Q: The target is a CdiI immunity protein domain-containing protein, possibly just one domain of it: MTNKEIETLDLFIYRTSMWINPIDKNTITSFIHGFEAGTDKKSFTSLLKDYLESEHNINGSNQGWPNQVLLYAQKNELSWSNAFLELGITIISKLKTVANNELS

The starting design is an 80-residue minibinder: SKLEAMKKDLENTIERIKKKMEDLKAKVKSEEGIKEAKELEKALMEIEKKVKSANSEEEVFELREEAFEILRKIIEMLNQ

Structure prediction before any mutation:
């Protein structure tokens, strides 16, 4: 993932209301899928899936990462959107680390 | 109501951020890191108080943004 792409997703997560309305599962999922359709790799959703599987034992399903976020939200008594934002902050931090390693 | 659902959702989010704050406090060892962690904890507690008294969706939304900024800073410090 390029630094520009990481910065764009970081801004989306930081100021979601500037990009979409309403802020919910469907609008967020559509934005992320649209964003990743324009990139070579689905780095954000791949890392999110791997993180939820390895750190939280939440495996993927036919619905993919949006269902993994739903299970995380239900487990932790969060709305889907707040669960996504919490996870998104973590994944953006990991993407920044991966990008720095690729440059070095 | 939507306002009350938003407040409850944010209160749950704040409780999760408090757990991350405890992880940060257990990890930081420098005087500067300890001071920064205390300032973040103070800010989080002020947000929690404001959520309980919030009377509008706009106020709760702004408090939510403030809470997630604190989480972002905690995670940045945890990854150092």
């Amino acid at each position: 993932m390029t630094n520009k792409e990481i910065e764009t997703l970081d801004l989306f997560i930081y100021r979601t209301s500037m990009w979409i309305n309403p802020i919910d599962k469907n609008t967020i999922t559509s934005f992320i899928h649209g964003f990743e359709a324009g990139t070579d790799k689905k780095s954000f959703t791949s890392l999110l899936k791997d993180y939820l599987e390895s750190e939280h034992n939440i495996n993927g399903s036919n619905q993919g990462w949006p269902n993994q976020v739903l299970l995380y939200a239900q487990k932790n008594e969060l709305s889907w959107s707040n669960a996504f934002l919490e996870l998104g902050i973590t994944i953006i931090s990991k993407l920044k680390t991966v990008a720095n390693n690729e440059l070095s | 109501s939507k306002l009350e659902a938003m407040k409850k959702d944010l209160e749950n989010t704040i409780e999760r951020i408090k757990k991350k704050m405890e992880d940060l406090k257990a990890k930081v060892k420098s005087e500067e890191g300890i001071k920064e962690a205390k300032e973040l904890e103070k800010a989080l507690m002020e947000i929690e108080k404001k959520v309980k008294s919030a009377n509008s969706e706009e106020e709760v939304f702004e408090l939510r943004e403030e809470a997630f900024e604190i989480l972002r800073k905690i995670i940045e410090m945890l990854n150092q």

Where do they meet?

A: The binder's first and third helices lie against a largely helical site that includes target Asn82, Leu85, Glu86 and Ile89. Nothing here comes from an assay: structures and binding effects alike are a model's predictions. Each round is compared with the parent, the best design so far.

Q: The first round is F68M, in helix 3. How does it fare?

A: It ranks worse, so the parent stays. Binder Phe68 rests against target Asn82, Leu85, Glu86 and Ile89. Methionine is also hydrophobic but may be a poor substitute for a broad, rigid ring. The variant cannot be placed reliably, so its contacts are unknown.

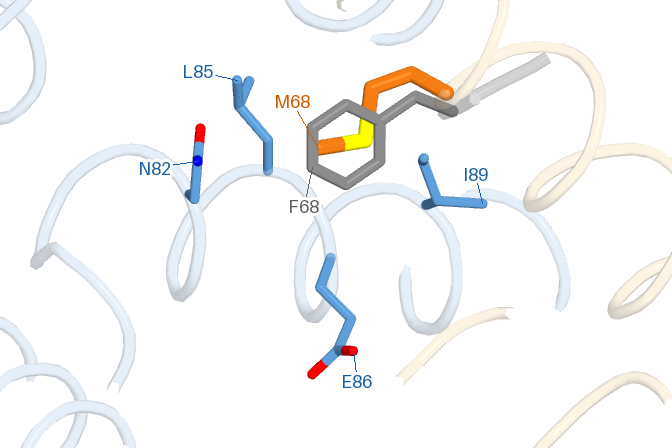
F68M beside target Asn82, Leu85, Glu86 and Ile89, with the old side chain gray, the new one orange and target residues blue. Only one of the repeated predictions is pictured each time, with dashes for its possible hydrogen bonds; the text counts only contacts that most of the models share.

Q: What about F68Y?

A: This is expected to hurt, and Phe68 remains. Tyrosine retains the ring but adds a hydroxyl, which may be hard to accommodate near target Leu85 and Ile89. With no dependable model of this complex, that is only an inference.

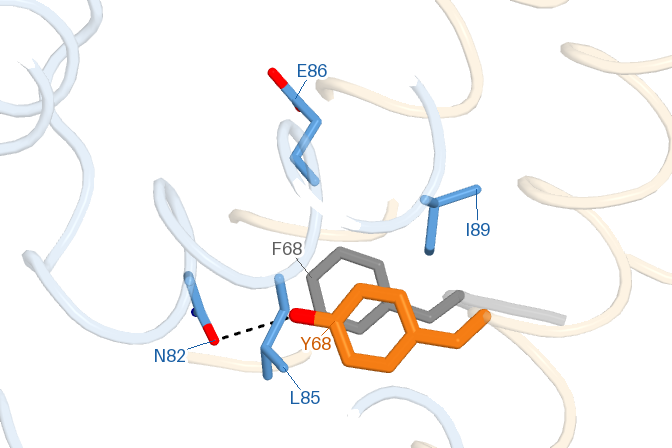
F68Y with target Asn82, Leu85, Glu86 and Ile89.

Q: And R64L, a turn earlier on that helix?

A: It ranks better and becomes the parent. Binder Arg64 hydrogen-bonds to target Asn82, whereas leucine simply lies against that residue. The design gains despite losing the bond, which suggests that a shorter, uncharged side chain suits this spot better than a long, flexible, charged one.

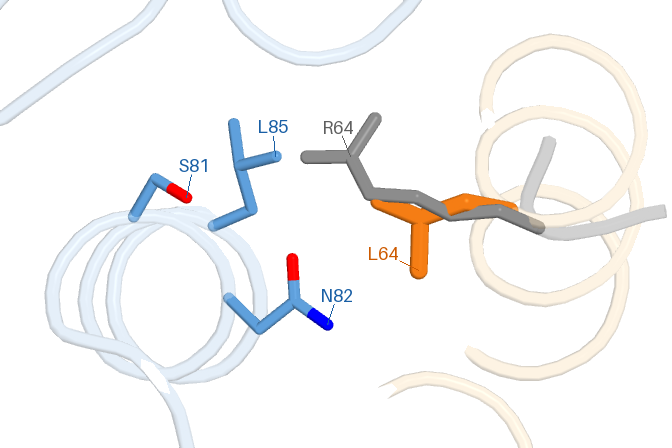
R64L near target Ser81, Asn82 and Leu85.

Q: What does F68T do?

A: It is predicted to be very harmful and is dropped. No trustworthy binding arrangement emerges. Threonine is small, polar and less suited to helices, and it probably cannot cover the surface that phenylalanine spans from target Asn82 to Ile89.

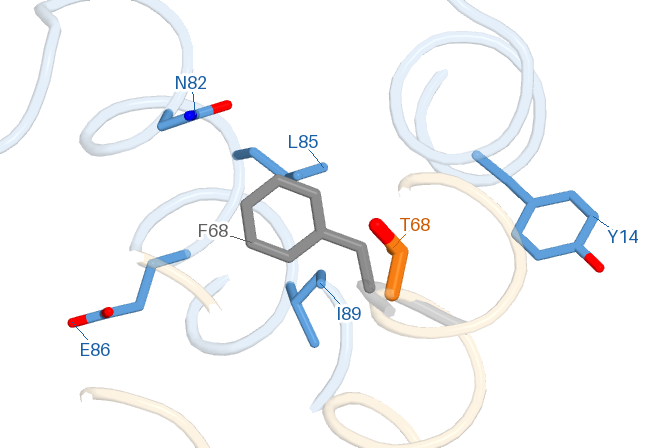
F68T among target Tyr14, Asn82, Leu85, Glu86 and Ile89.

Q: How does E65F, also in helix 3, compare?

A: It ranks about the same and is not carried forward. In the parent, Glu65 only grazes target Tyr14, Arg15 and Ser17. Phenylalanine settles against target Tyr14, Thr16 and Leu85, while binder Arg16 adds packing with target Glu86. The extra contact brings no predicted advantage.

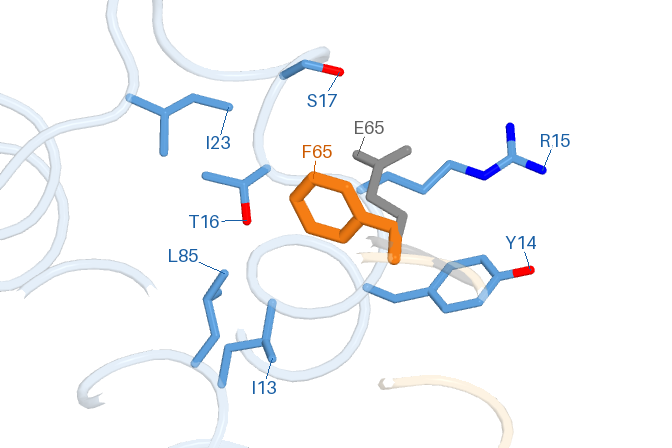
E65F with target residues including Tyr14, Arg15, Thr16, Ser17 and Leu85.

Q: What happens with I75K, farther along the helix?

A: The predicted effect is negative, so Ile75 stays. Isoleucine makes only light contact with target Ile89, Thr90 and Ser93. Lysine lies along Ile89 and hydrogen-bonds to Thr90. The cost of restraining a flexible chain and partly shielding its charge from water may outweigh that bond.

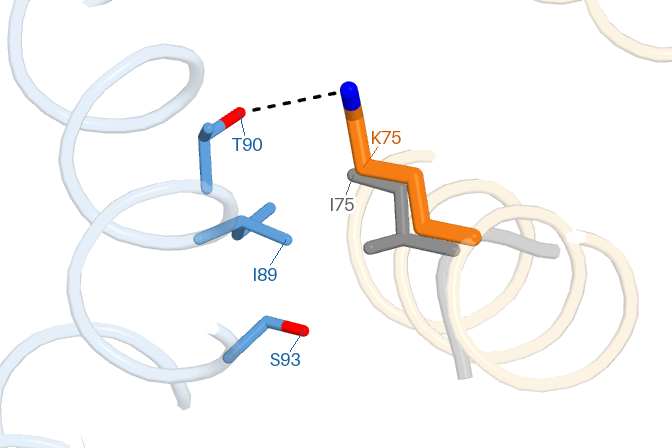
I75K beside target Ile89, Thr90 and Ser93.

Q: And N79D, near the binder's C-terminus?

A: It is predicted to be harmless but no improvement, and the parent keeps Asn79. Both side chains hydrogen-bond to target Ser93, whose hydroxyl can partner either an amide or a carboxylate. Binder Arg16 also picks up packing against target Glu86, without evident benefit.

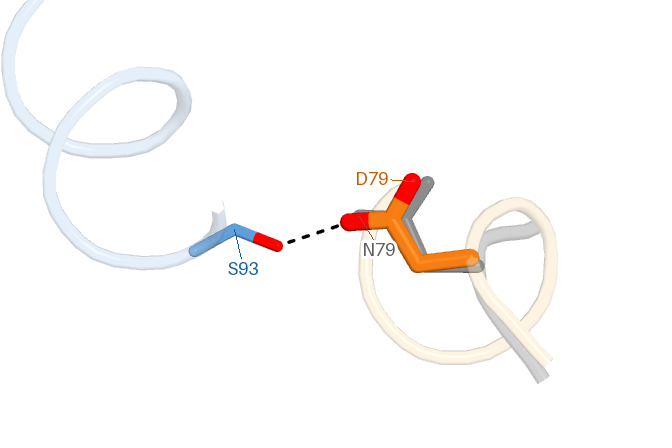
N79D with target Ser93.

Q: The next round combines L10T in helix 1, E32A in helix 2, N55T in a loop and E76Y in helix 3. What is the result?

A: The combination outperforms the parent in silico, and all four edits are carried forward. Binder residue 10 just brushes target Asn82 before and after, while residues 32 and 55 have no persistent contact with the target. Binder Glu76 skims target Lys96, and Tyr76 has no regular partner. These contacts do not explain the gain, and no single edit can take the credit.

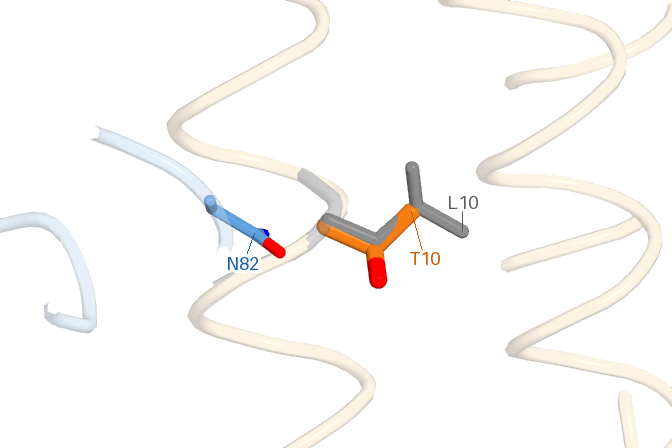
L10T near target Asn82.

Q: How does F68M fare on this parent?

A: It again ranks worse and is set aside. Here binder Phe68 sits against target Leu85, Glu86 and Ile89. Methionine reaches the two hydrophobic residues but loses Glu86, and binder Arg72 stops packing against target Tyr14. The slimmer side chain seems to cover the patch less completely.

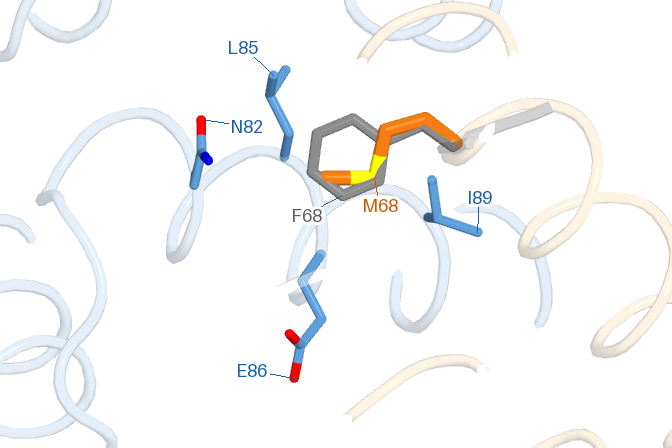
F68M against target Asn82, Leu85, Glu86 and Ile89.

Q: What about R16M, in helix 1?

A: It ranks far worse, so Arg16 is retained. This binder arginine hydrogen-bonds to target Tyr72 and Asn76, lies against Asn76, Leu78 and Glu86, and forms a salt bridge with Glu86. Methionine resembles its nonpolar stem but has neither the charge nor the hydrogen-bond donors. That is a likely cause, though the variant's placement is uncertain.

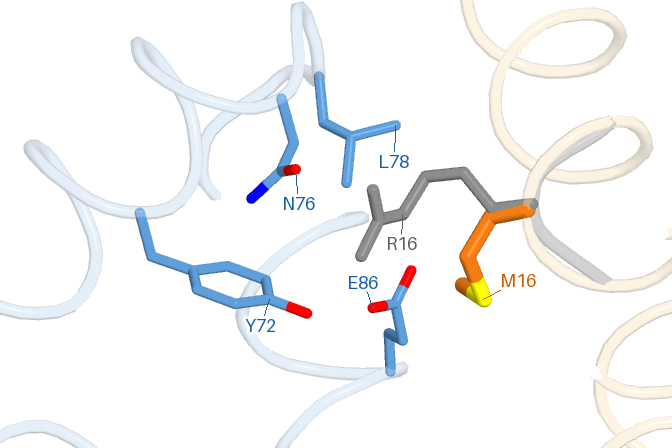
R16M, with the variant overlaid on the earlier design's pose, beside target Tyr72, Asn76, Leu78 and Glu86.

Q: And F68Y on the current parent?

A: It underperforms by a wide margin in silico and is discarded. Tyrosine preserves the packing with target Leu85, Glu86 and Ile89 and adds a hydrogen bond to the backbone of Asn82. However, binder Leu64 loses its packing against Asn82. Making room for the hydroxyl may disturb the neighboring fit.

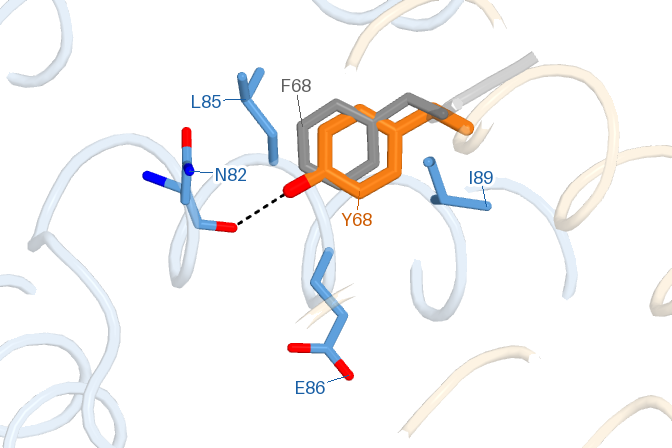
F68Y alongside target Asn82, Leu85, Glu86 and Ile89.

Q: What comes of L71F, in helix 3?

A: The predicted effect is neutral, and Leu71 stays. Leucine and phenylalanine both rest on target Glu86 and Ile89. There appears to be room for a larger hydrophobic group here, but the ring finds no new packing partner.

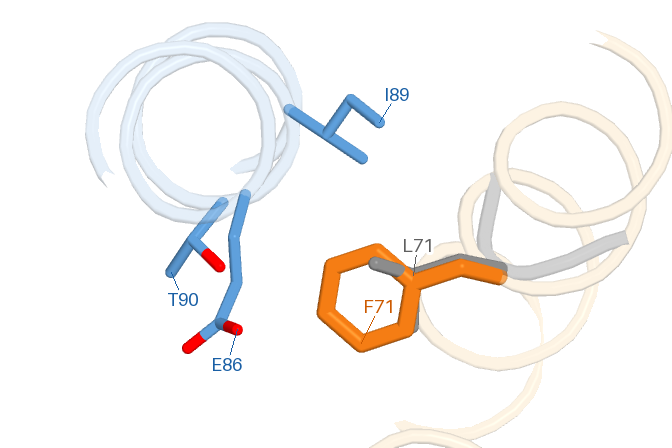
L71F near target Glu86, Ile89 and Thr90.

Q: How about L64N?

A: It ranks far better and becomes the parent. Where leucine only leans against target Asn82, asparagine hydrogen-bonds to it. Elsewhere, binder Glu69 gains a salt bridge with target Arg15. The original Arg64 also bonds to Asn82, so a hydrogen bond alone cannot be the explanation. Asparagine may combine the advantages of both predecessors, being compact and neutral like leucine and able to bond like arginine.

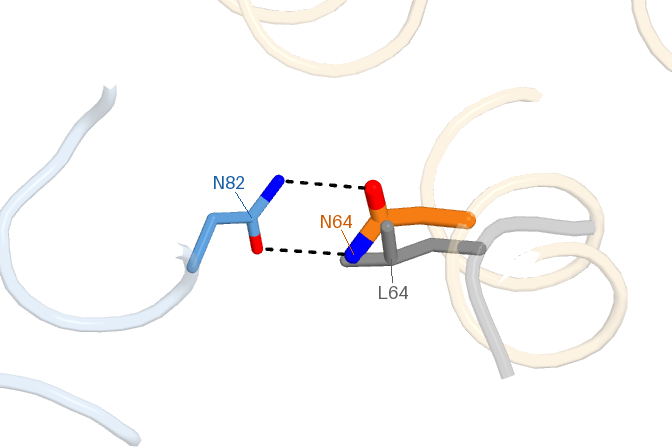
L64N beside target Asn82.

Q: What is the outcome of R16K?

A: It ranks about level with the parent, which keeps Arg16. Lysine reproduces the hydrogen bonds to target Tyr72 and Asn76, the packing, and the salt bridge with Glu86. A long, positively charged donor seems to be enough. Binder Arg72 also no longer sits close to the like charge of target Lys96, with no net gain.

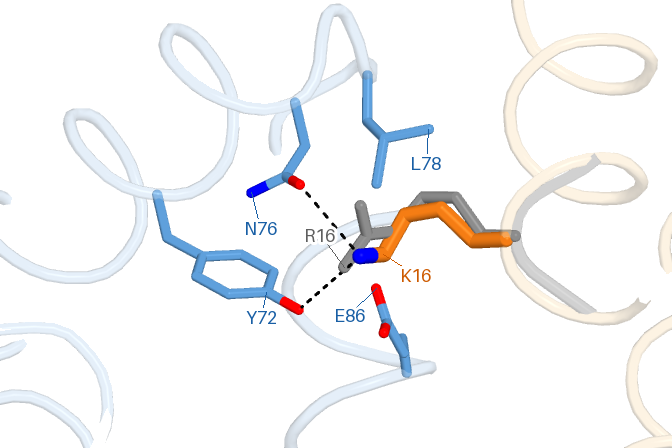
R16K with target Tyr72, Asn76, Leu78 and Glu86.

Q: And R16Y?

A: That is expected to hurt badly, and the parent is unchanged. The model gives no reliable arrangement for the complex. Tyrosine can donate a hydrogen bond, but it cannot form a salt bridge with target Glu86, and its stiff ring probably cannot follow the path that arginine or lysine takes.

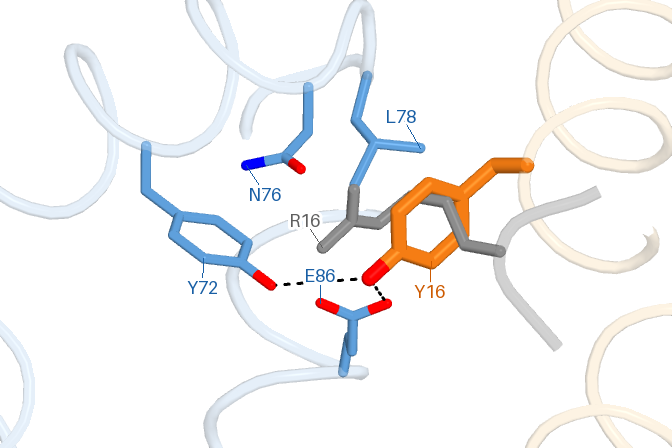
R16Y among target Tyr72, Asn76, Leu78 and Glu86.

Q: What does E15K, next door in helix 1, do?

A: It is predicted to make little difference and is not adopted. Neither glutamate nor lysine engages the target consistently from this position, which may be why reversing the charge is tolerated.

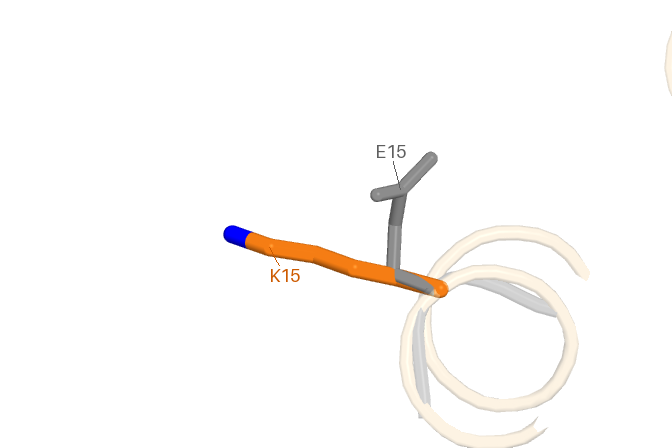
E15K, with no target residue near enough to be drawn.

Q: How does F68H fare?

A: The predicted effect is strongly negative, so Phe68 stays. Phenylalanine fits against target Asn82, Leu85, Glu86 and Ile89, while histidine makes only glancing contact with Asn82 and Leu85. Binder Ile75 gains packing with target Thr90, but the salt bridge from binder Glu69 to target Arg15 disappears. The smaller, more polar ring seems a poor match for this partly hydrophobic patch.

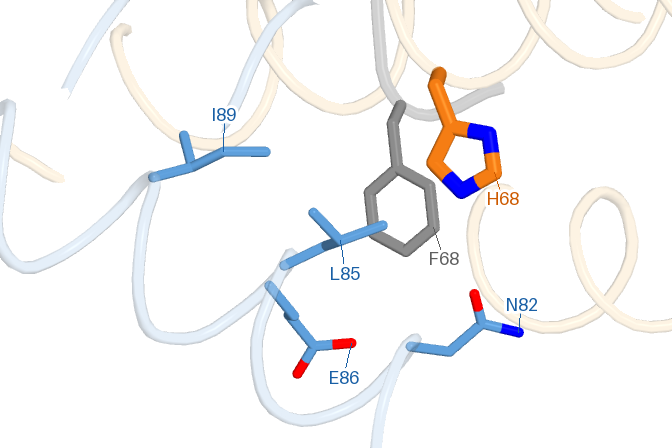
F68H beside target Asn82, Leu85, Glu86 and Ile89.

Q: Which design is best overall?

A: The one carrying L10T, E32A, N55T, E76Y and R64N, the last reached by way of leucine. It ranks far better than the start, and its interface is predicted with confidence. Its sequence is: SKLEAMKKDTENTIERIKKKMEDLKAKVKSEAGIKEAKELEKALMEIEKKVKSATSEEEVFELNEEAFEILRKIIYMLNQ

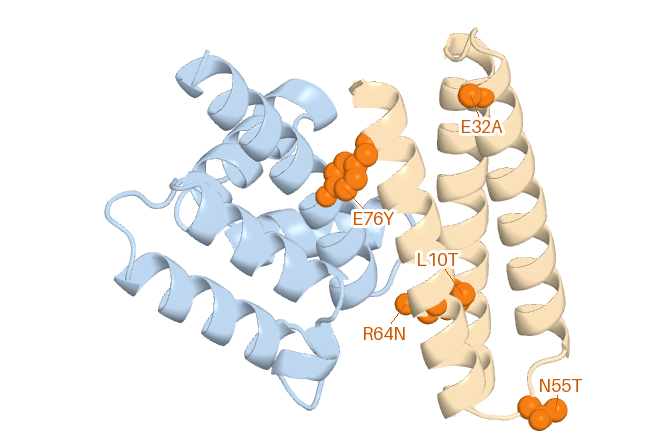
The whole final complex, with the target pale blue, the binder pale orange and side chains that differ from the start as orange spheres.

Q: What does this target want from a binder?

A: The predictions favor phenylalanine at binder position 68, covering target Asn82, Leu85, Glu86 and Ile89. At position 16 they favor arginine or lysine, to bond with target Tyr72 and Asn76 and pair with Glu86. At position 64, facing target Asn82, the compact amide of asparagine does best, followed by leucine and then arginine.

Around these, the modelled interface has hydrogen bonds from binder Asp9 to target Ser79 and Asn82, binder Thr13 to target Asn82, and binder Asn12 to the backbone of target Glu77. Binder Phe61 rests on target Ile23, and binder Glu69 and Arg72 form salt bridges with target Arg15 and Asp10, respectively. No edit tests those binder positions.

There is latitude for phenylalanine at binder position 65 or 71, aspartate at 79 and lysine at 15. The predictions argue against methionine, tyrosine, threonine or histidine at 68, methionine or tyrosine at 16, and lysine in place of isoleucine at 75, even where the replacement offers an extra hydrogen bond.